# Reading a Minibinder Against a Bacterial Acyltransferase

## The surface being covered

The surface in question belongs to an acyltransferase from *Lactococcus lactis*. It is built mostly from exposed strands: one near the start of the chain, a second just after it, and a third further along, with loops filling the gaps. Much of it is greasy, with a few charged side chains at the margins. A 94-residue minibinder was laid across it. Everything here, the structures as well as the outcomes, came out of computer models; nothing was tested at the bench.

Target sequence: MGEDNLWSTGIVIRASDGHQIFDNKSGRLKNKSRPIVIGNHVWVGANATILKGSVIANDSIVGNSAVVAKEFQESNVAIAGNPGKVVGQDISWLRVLII

Starting binder sequence: SPIRIEPDGFDLSFQIGPLDVRLIFRLINERGDREIIVRVVNLRTGEVLEQRSIARRDQPGPRRHEHVIRFSDGTRLTVTVTLDGDDLEIRINH

The predicted pose of the binder on its target:
Amino acid sequence: MGEDNLWSTGIVIRASDGHQIFDNKSGRLKNKSRPIVIGNHVWVGANATILKGSVIANDSIVGNSAVVAKEFQESNVAIAGNPGKVVGQDISWLRVLII
Amino acid sequence: SPIRIEPDGFDLSFQIGPLDVRLIFRLINERGDREIIVRVVNLRTGEVLEQRSIARRDQPGPRRHEHVIRFSDGTRLTVTVTLDGDDLEIRINH
């Protein structure tokens, strides 16, 4: 369900790489699609990109224009940059709008 | 429960102001039909403002489905779903 998530504008989600990559030694497909998992109470900043195999745990923030491309299993983190990295830990955010 | 976005389907929920928007995409079945359901709920009133089924057309090359929802407060939500084989892209603009 992804309950209580707040998504800004310009968000792009890509569940695959678009084209196949093969291991020349084995002949096996190397870049199969992997699920994206987004927890509850996640704030996704403007123009962020979320790529295959990404995990964003509960109560976390994805910074503006971040590119999330791996598993961030720790809750309550801020993720920023390209590639996305933890830039804050033990954080919280509130849905309450400033009037 | 978490959002899971898989090549064969997703259930994606998010909020914009007082609105809860849910996108449900399913790769359906032995015929290859695909269904995208857009549901928009006003969280302040509980009113379902829109619920539509959008099916993927079976055409060569990339397929794009753009859905624009306009709200009474002037807010405009654009959801673009692009499918090319296993390449799923979802763009959310408001």

In the starting model, two stretches of the binder ran along the target's strands. Near the binder's beginning, Ile3 and Ile5 made backbone hydrogen bonds with target Ile38 and Ile36. Near its end, Leu88, Ile90 and Ile92 paired in the same way with target residues from Gly10 to Ala15. Between these, the binder's second strand brought Leu12 and Phe14 against target Trp7, while Glu89 formed a salt bridge with target Arg14. Each variant below was compared with the incumbent, the best design so far, which at the outset was this starting design.

## The binder's first two strands

The first variant carried Ser13Leu, on the binder's second strand. It was less likely to bind, by the model, and the incumbent stayed. Ser13 had used its side chain to hydrogen-bond the backbone of target Met1. Leucine cannot make that bond, which may have contributed. The model gave no trustworthy placement for the variant, so its new contacts could not be read.

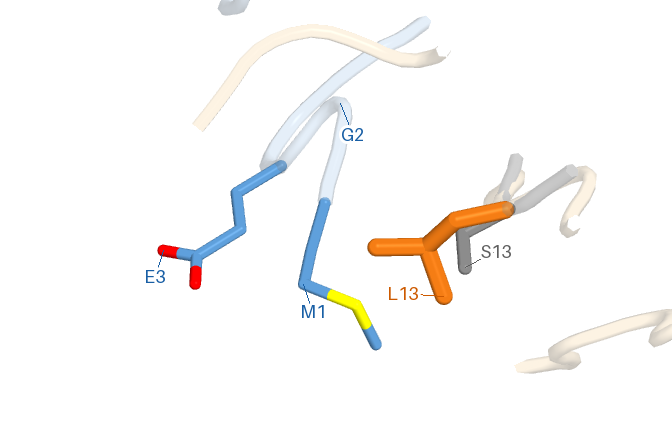
Ser13Leu on the binder, with the old side chain in gray, the new one in orange, and target residues Met1, Gly2 and Glu3 in blue. Here and below, any dashes link polar atoms that lie close in one sampled model; some don't hold up in repeat predictions, and the text doesn't count them.

Next came Ile5Phe, on the first strand. Predicted binding was reduced, and the mutation was dropped. Ile5 packed against target Ile13 and Ile36 and shared a backbone hydrogen bond with Ile36. Phenylalanine is also greasy but considerably bulkier, so size is the likelier problem. That remains an inference, since the variant's pose was uncertain.

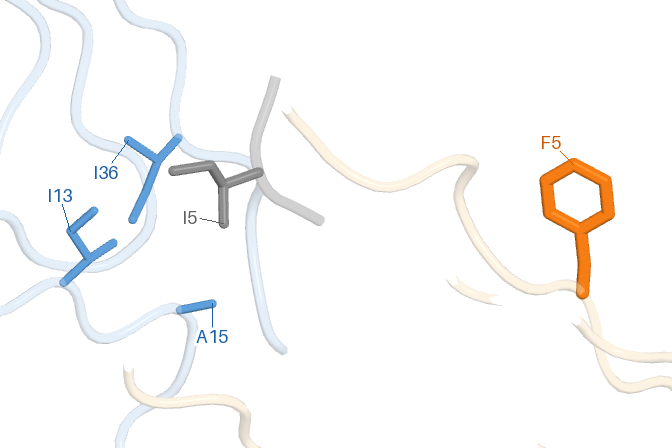
Ile5Phe, with the variant laid onto the earlier design's pose beside target residues Ile13, Ala15 and Ile36.

Pro2Ile altered the loop leading into that strand. The variant was a poorer predicted binder than the incumbent, which was kept. Pro2 had rested on target Val37. Isoleucine is nonpolar too, so greasiness alone does not seem to be enough here; the compact proline ring may simply fit better. No reliable pose emerged to settle the matter.

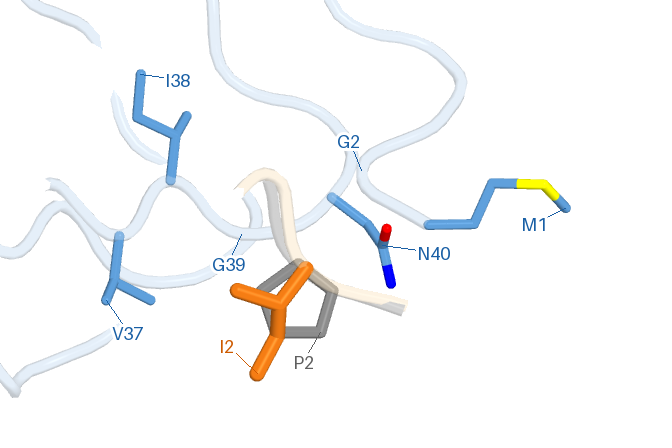
Pro2Ile in the binder's opening loop, with target residues Met1, Gly2, Val37, Ile38, Gly39 and Asn40.

## The strand edges at either end

The following variant combined Arg4Gln + Leu88Asp, one mutation in the first strand and one in the last. It ranked worse, and neither mutation was carried forward. Arg4 had made only slight contact with target Pro35, Ile36 and Val37. Leu88 was more engaged, packing on target Ala15 and pairing with its backbone. Placing aspartate's charge against that small nonpolar residue is a plausible cost, but the two mutations were never separated, and the model was unsure where either new side chain sat.

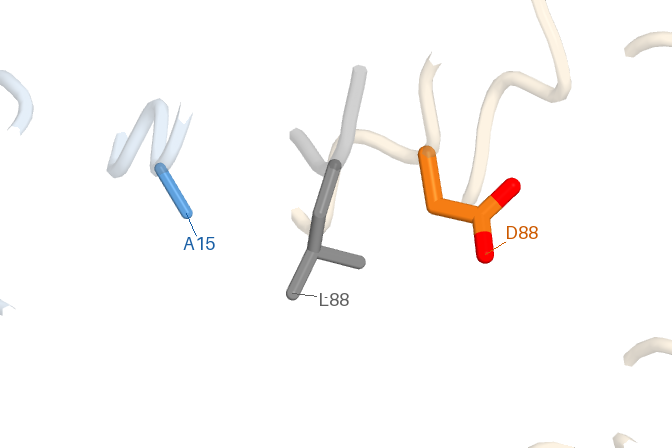
Leu88Asp, with the variant laid onto the earlier design's pose next to target residue Ala15.

Position 5 came up again with Ile5Met. This mutation, too, was predicted to diminish binding, and isoleucine remained. Methionine is nonpolar, like isoleucine and phenylalanine, but its chain is longer and unbranched. Taken with the phenylalanine result, this suggests that the space by target Ile13 and Ile36 suits isoleucine's compact, branched shape. The placement was again too uncertain to show what had been lost.

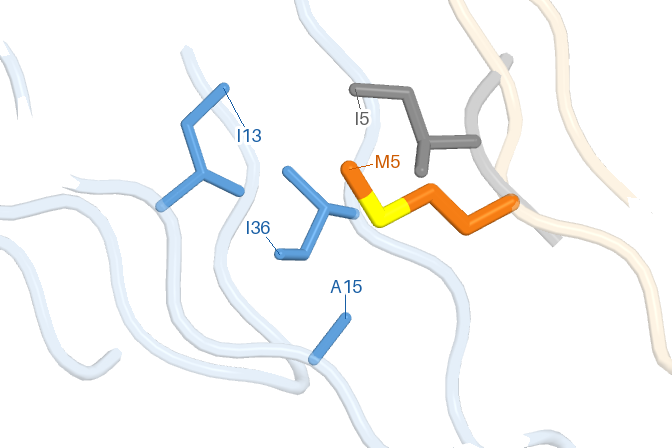
Ile5Met on the binder's first strand, with target residues Ile13, Ala15 and Ile36.

Ile90Lys changed the middle of the last strand. By the model, the variant was far less likely to bind, so the incumbent stood. Ile90 paired with target Ile13 through backbone atoms, a bond that does not depend directly on the side chain. The probable trouble is the long, charged chain brought into nonpolar surroundings. The variant's own contacts could not be established.

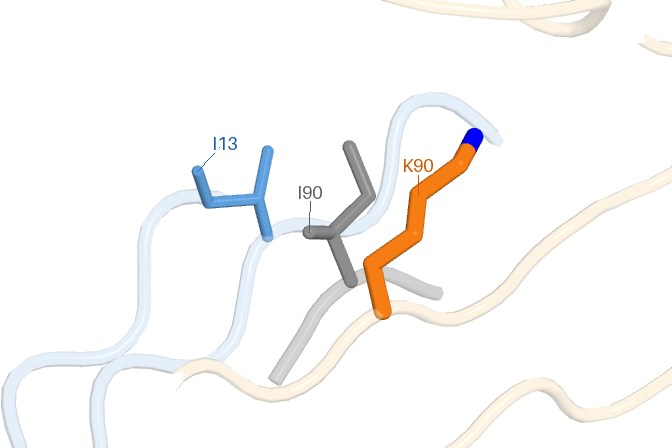
Ile90Lys in the binder's last strand, with target residue Ile13.

## The third strand, beside Met1

Arg22, on the binder's third strand, lay against target Met1. Arg22Lys left predicted binding essentially unchanged, and the incumbent kept its arginine. Lysine also packed on Met1. Both side chains are long and positively charged, which probably explains why they were interchangeable in the model.

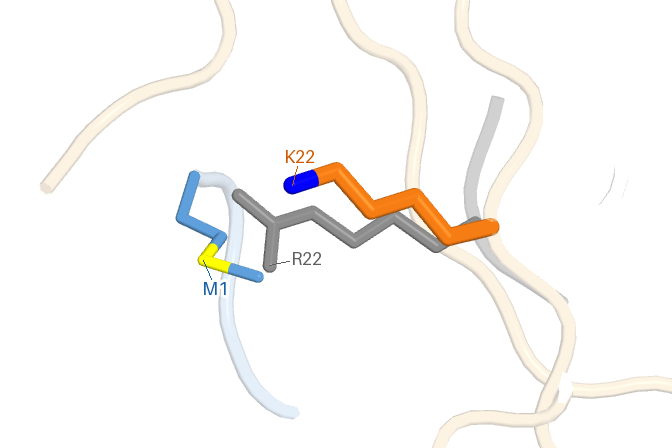
Arg22Lys on the binder's third strand, with target residue Met1.

Arg22Met went to the same place. It ranked worse than the incumbent and was not retained. Methionine keeps much of the length but none of the charge. Set beside the lysine result, this hints that the positive charge matters here, although contact with target Met1 does not show why. The modelled pose was not dependable.

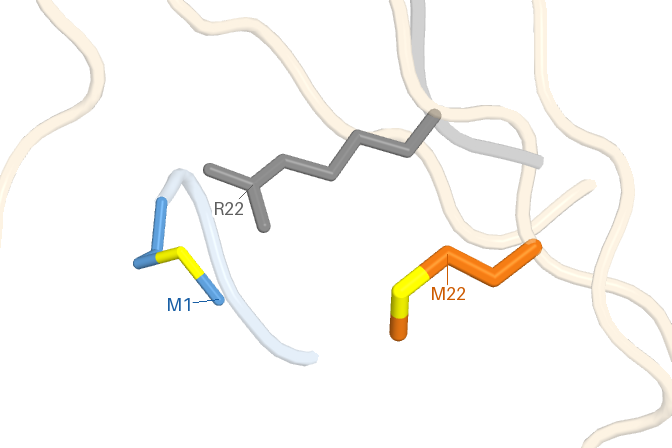
Arg22Met, with the variant laid onto the earlier design's pose beside target residue Met1.

## Strand two and the tail

The next variant paired Ser13Pro + Thr75Glu. It was a far better predicted binder and became the new incumbent, carrying both mutations. Pro13 lost serine's side-chain hydrogen bond and only grazed target Met1, Gly2 and Trp7. Position 75 had no steady contact with the target before or after. Elsewhere, the binder's Ser1 lost hydrogen bonds to Met1, and Ile3 no longer packed on target Ile38. The listed contacts therefore do not explain the gain, and it cannot be assigned to either mutation. They do suggest that Ser13's hydrogen bond was dispensable.

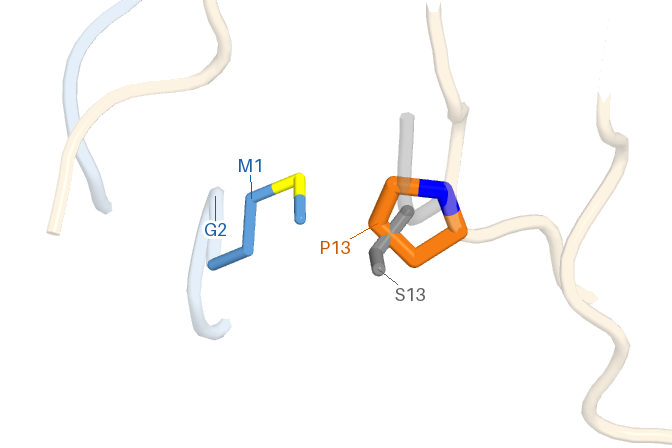
Ser13Pro on the binder's second strand, with target residues Met1 and Gly2.

His94Phe changed the binder's final residue. Predicted binding improved, and the mutation was carried forward. The histidine side chain had hydrogen-bonded the backbone of target Trp7. Phenylalanine gave that up but still packed on target Ser8 and Thr9, and residue 94 kept its own backbone hydrogen bond to Thr9. The binder's Ile3 now touched Trp7, while Pro7 lost its packing on Ser33 and Asn93 lost a hydrogen bond to the backbone of Gly10. A larger, less polar aromatic ring may suit this patch better than histidine.

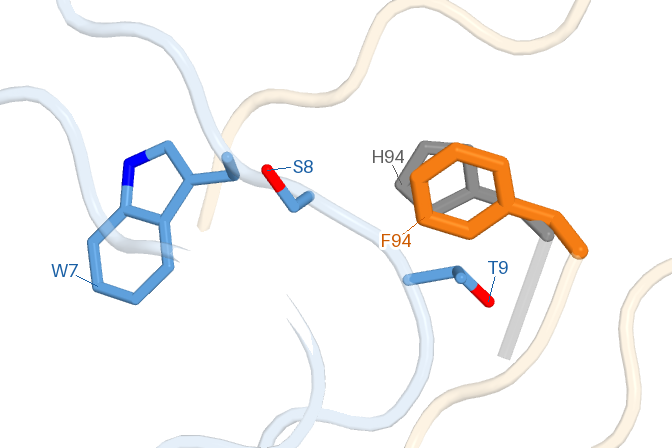
His94Phe at the end of the binder, with target residues Trp7, Ser8 and Thr9.

Another double variant followed: Phe10Tyr + Asp87Tyr. It ranked far worse, and the incumbent was kept. Residue 10 touched target Ile13 lightly either way. Asp87 had formed salt bridges with target Arg14 and Lys52; Tyr87 kept only a hydrogen bond and packing with Arg14. Losing a negative charge opposite two positive ones is a reasonable suspect, though the mutations were not tested apart. The binder's Ile3 also lost its packing on Met1 and Trp7.

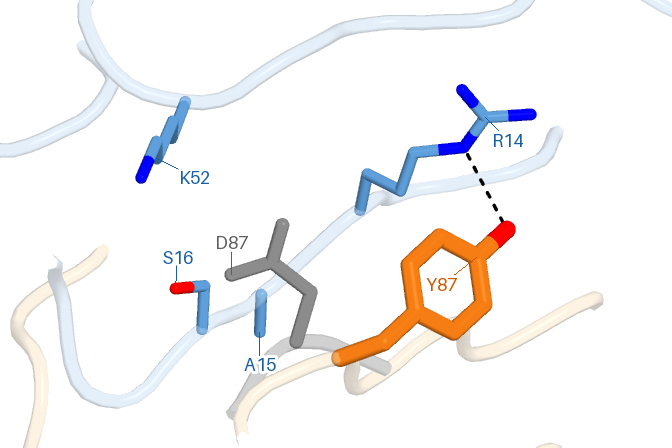
Asp87Tyr on the binder's last strand, with target residues Arg14, Ala15, Ser16 and Lys52.

Position 13 then changed once more, through Pro13Arg. The variant was more likely to bind, by the model, and became the incumbent. Arg13 itself made only glancing contact with target Met1, Gly2 and Asn5. The clearer change was next door: the binder's Phe14 packed on Asn5, and Gln15 gained a backbone hydrogen bond with Asn5 and packing on Leu6. Against that, Ser1 lost a backbone hydrogen bond to Asn40, Ile3 lost Trp7, and Arg34 lost a salt bridge with Asp17. The firmer neighboring contacts may account for the improvement.

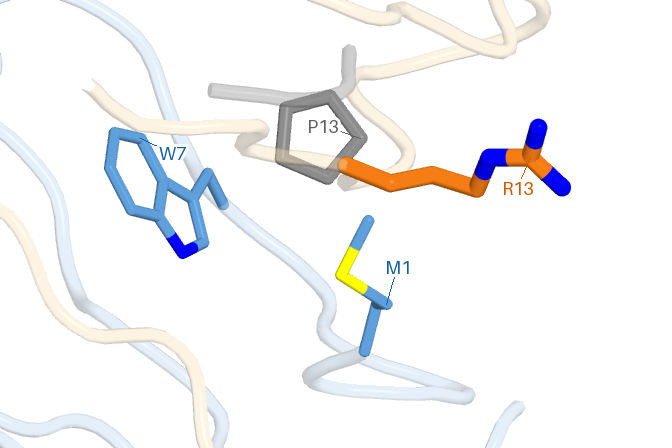
Pro13Arg on the binder's second strand, with target residues Met1 and Trp7.

## Around Met1 and Trp7

Arg22Ala returned to the third strand. It was predicted to diminish binding greatly, and Arg22 stayed. Alanine is short and uncharged, and it left no steady contact with the target where arginine had lightly touched Met1. The binder's Phe14 and Gln15 also lost the contacts with Asn5 and Leu6 that had arrived with Arg13, although Phe94 now packed on Ser8. Together with the lysine and methionine variants, this is consistent with a need for a long, positive side chain.

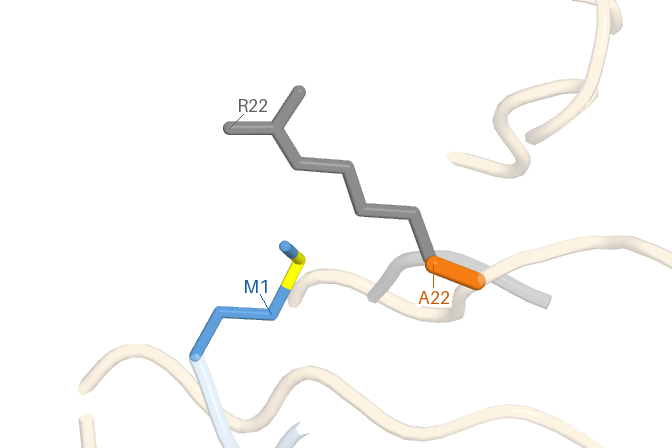
Arg22Ala on the binder's third strand, with target residue Met1.

Phe94His put the original residue back at the tail, now alongside Arg13. The variant was a far poorer predicted binder, so phenylalanine remained. Histidine recovered side-chain hydrogen bonds to the backbone of target Trp7 and Ser8, and the binder's Asp87 gained a salt bridge with Arg14. Meanwhile, Gln15 lost its packing on Leu6 and Arg95, and Ile92 lost Ile11. Extra polar bonds evidently did not compensate in the model, again in keeping with a preference for the less polar ring.

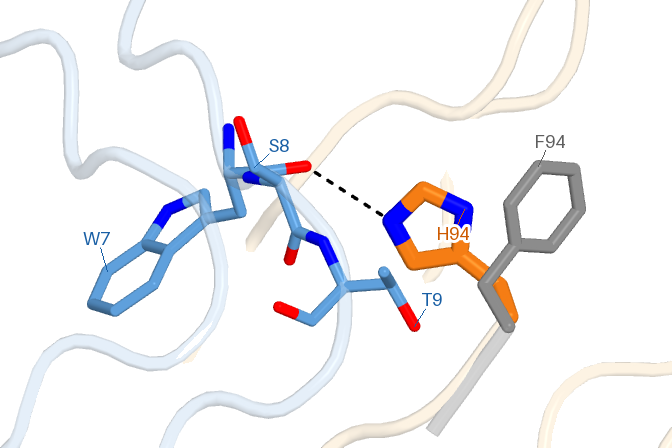
Phe94His at the end of the binder, with target residues Trp7, Ser8 and Thr9.

Phe14Met tested the second strand where it met target Trp7. Predicted binding was reduced, and the incumbent was unchanged. Phe14 had packed on both Asn5 and Trp7; methionine held only Trp7. The binder's Leu12 lost Trp7 as well, and Gln15 lost its backbone bond with Asn5 and its packing on Leu6. The broad aromatic ring probably covers this area better than a slender chain.

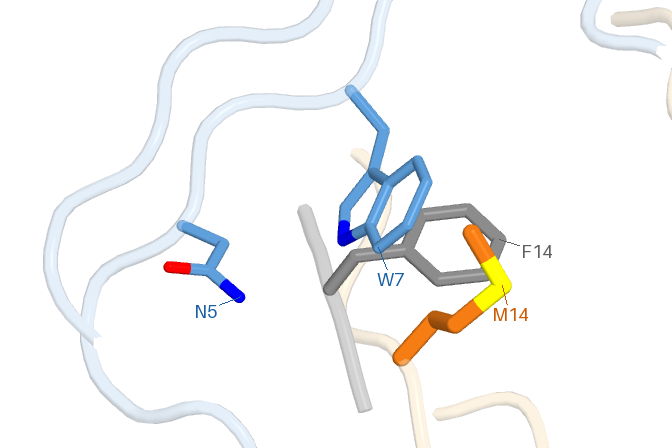
Phe14Met on the binder's second strand, with target residues Asn5 and Trp7.

## The loop near Ser33

Pro7Ala shortened a side chain in the loop after the first strand. The variant ranked about level with the incumbent, which was retained. Pro7 had only brushed target Ala15 and Ser33, and Ala7 made no steady contact, so there was little to lose. Two small changes appeared elsewhere: the binder's Arg91 came near the like-charged Arg14, and Gln15 stopped packing on Arg95.

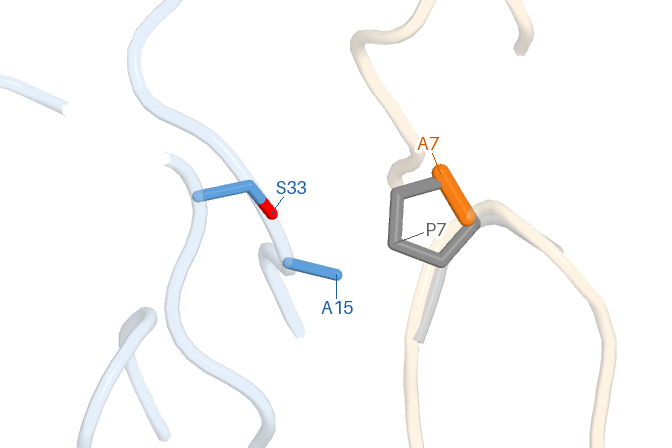
Pro7Ala in the loop after the binder's first strand, with target residues Ala15 and Ser33.

## The assembled design

The best design overall was therefore the one carrying Ser13Arg + Thr75Glu + His94Phe relative to the start. It was a far better predicted binder than the starting design, and its interface was modelled with confidence.

Final binder sequence: SPIRIEPDGFDLRFQIGPLDVRLIFRLINERGDREIIVRVVNLRTGEVLEQRSIARRDQPGPRRHEHVIRFSDGERLTVTVTLDGDDLEIRINF

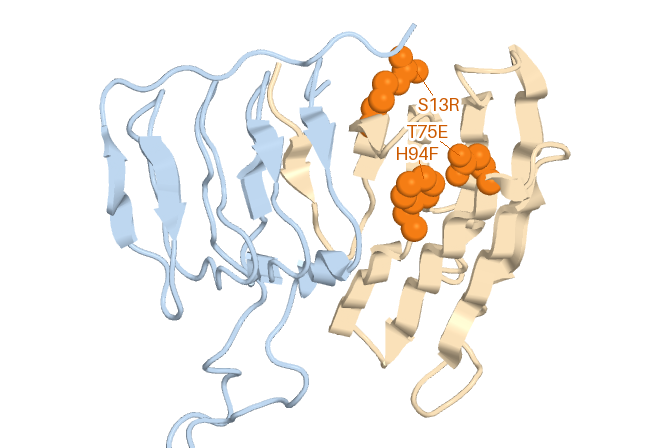
The whole final complex, with the target in pale blue, the binder in pale orange, and the side chains that differ from the start as orange spheres.

## What this surface wants

The predictions favor a binder that lines its strands up with the target's and keeps nonpolar side chains where they meet. At position 5, beside target Ile13 and Ile36, that means isoleucine; both phenylalanine and methionine ranked worse. Position 90, opposite Ile13, should stay nonpolar, since lysine was heavily penalized. Leu88 by Ala15 probably belongs in the same group, though its replacement was tested only together with a change at Arg4. In the opening loop, proline was preferred to isoleucine.

Around target Trp7, aromatic side chains did well: phenylalanine outranked methionine at position 14 and histidine at position 94, the latter in two different backgrounds. A hydrogen bond gained at the tail was not worth losing that ring.

Near Met1, position 22 favors a long, positively charged residue, either arginine or lysine. At position 13, arginine ranked best, but no single property explains the whole series, and proline's earlier success came together with Thr75Glu, whose own effect is unknown. Asp87, facing Arg14, is best left acidic until its replacement is tried alone. Position 7 appears tolerant, at least of alanine.

The things to avoid, then, are a charge pushed into the greasy strand contacts, a poorly shaped side chain at position 5, and the loss of positive charge at position 22. All of this is what the models prefer, and whether any of these designs binds is still an open question.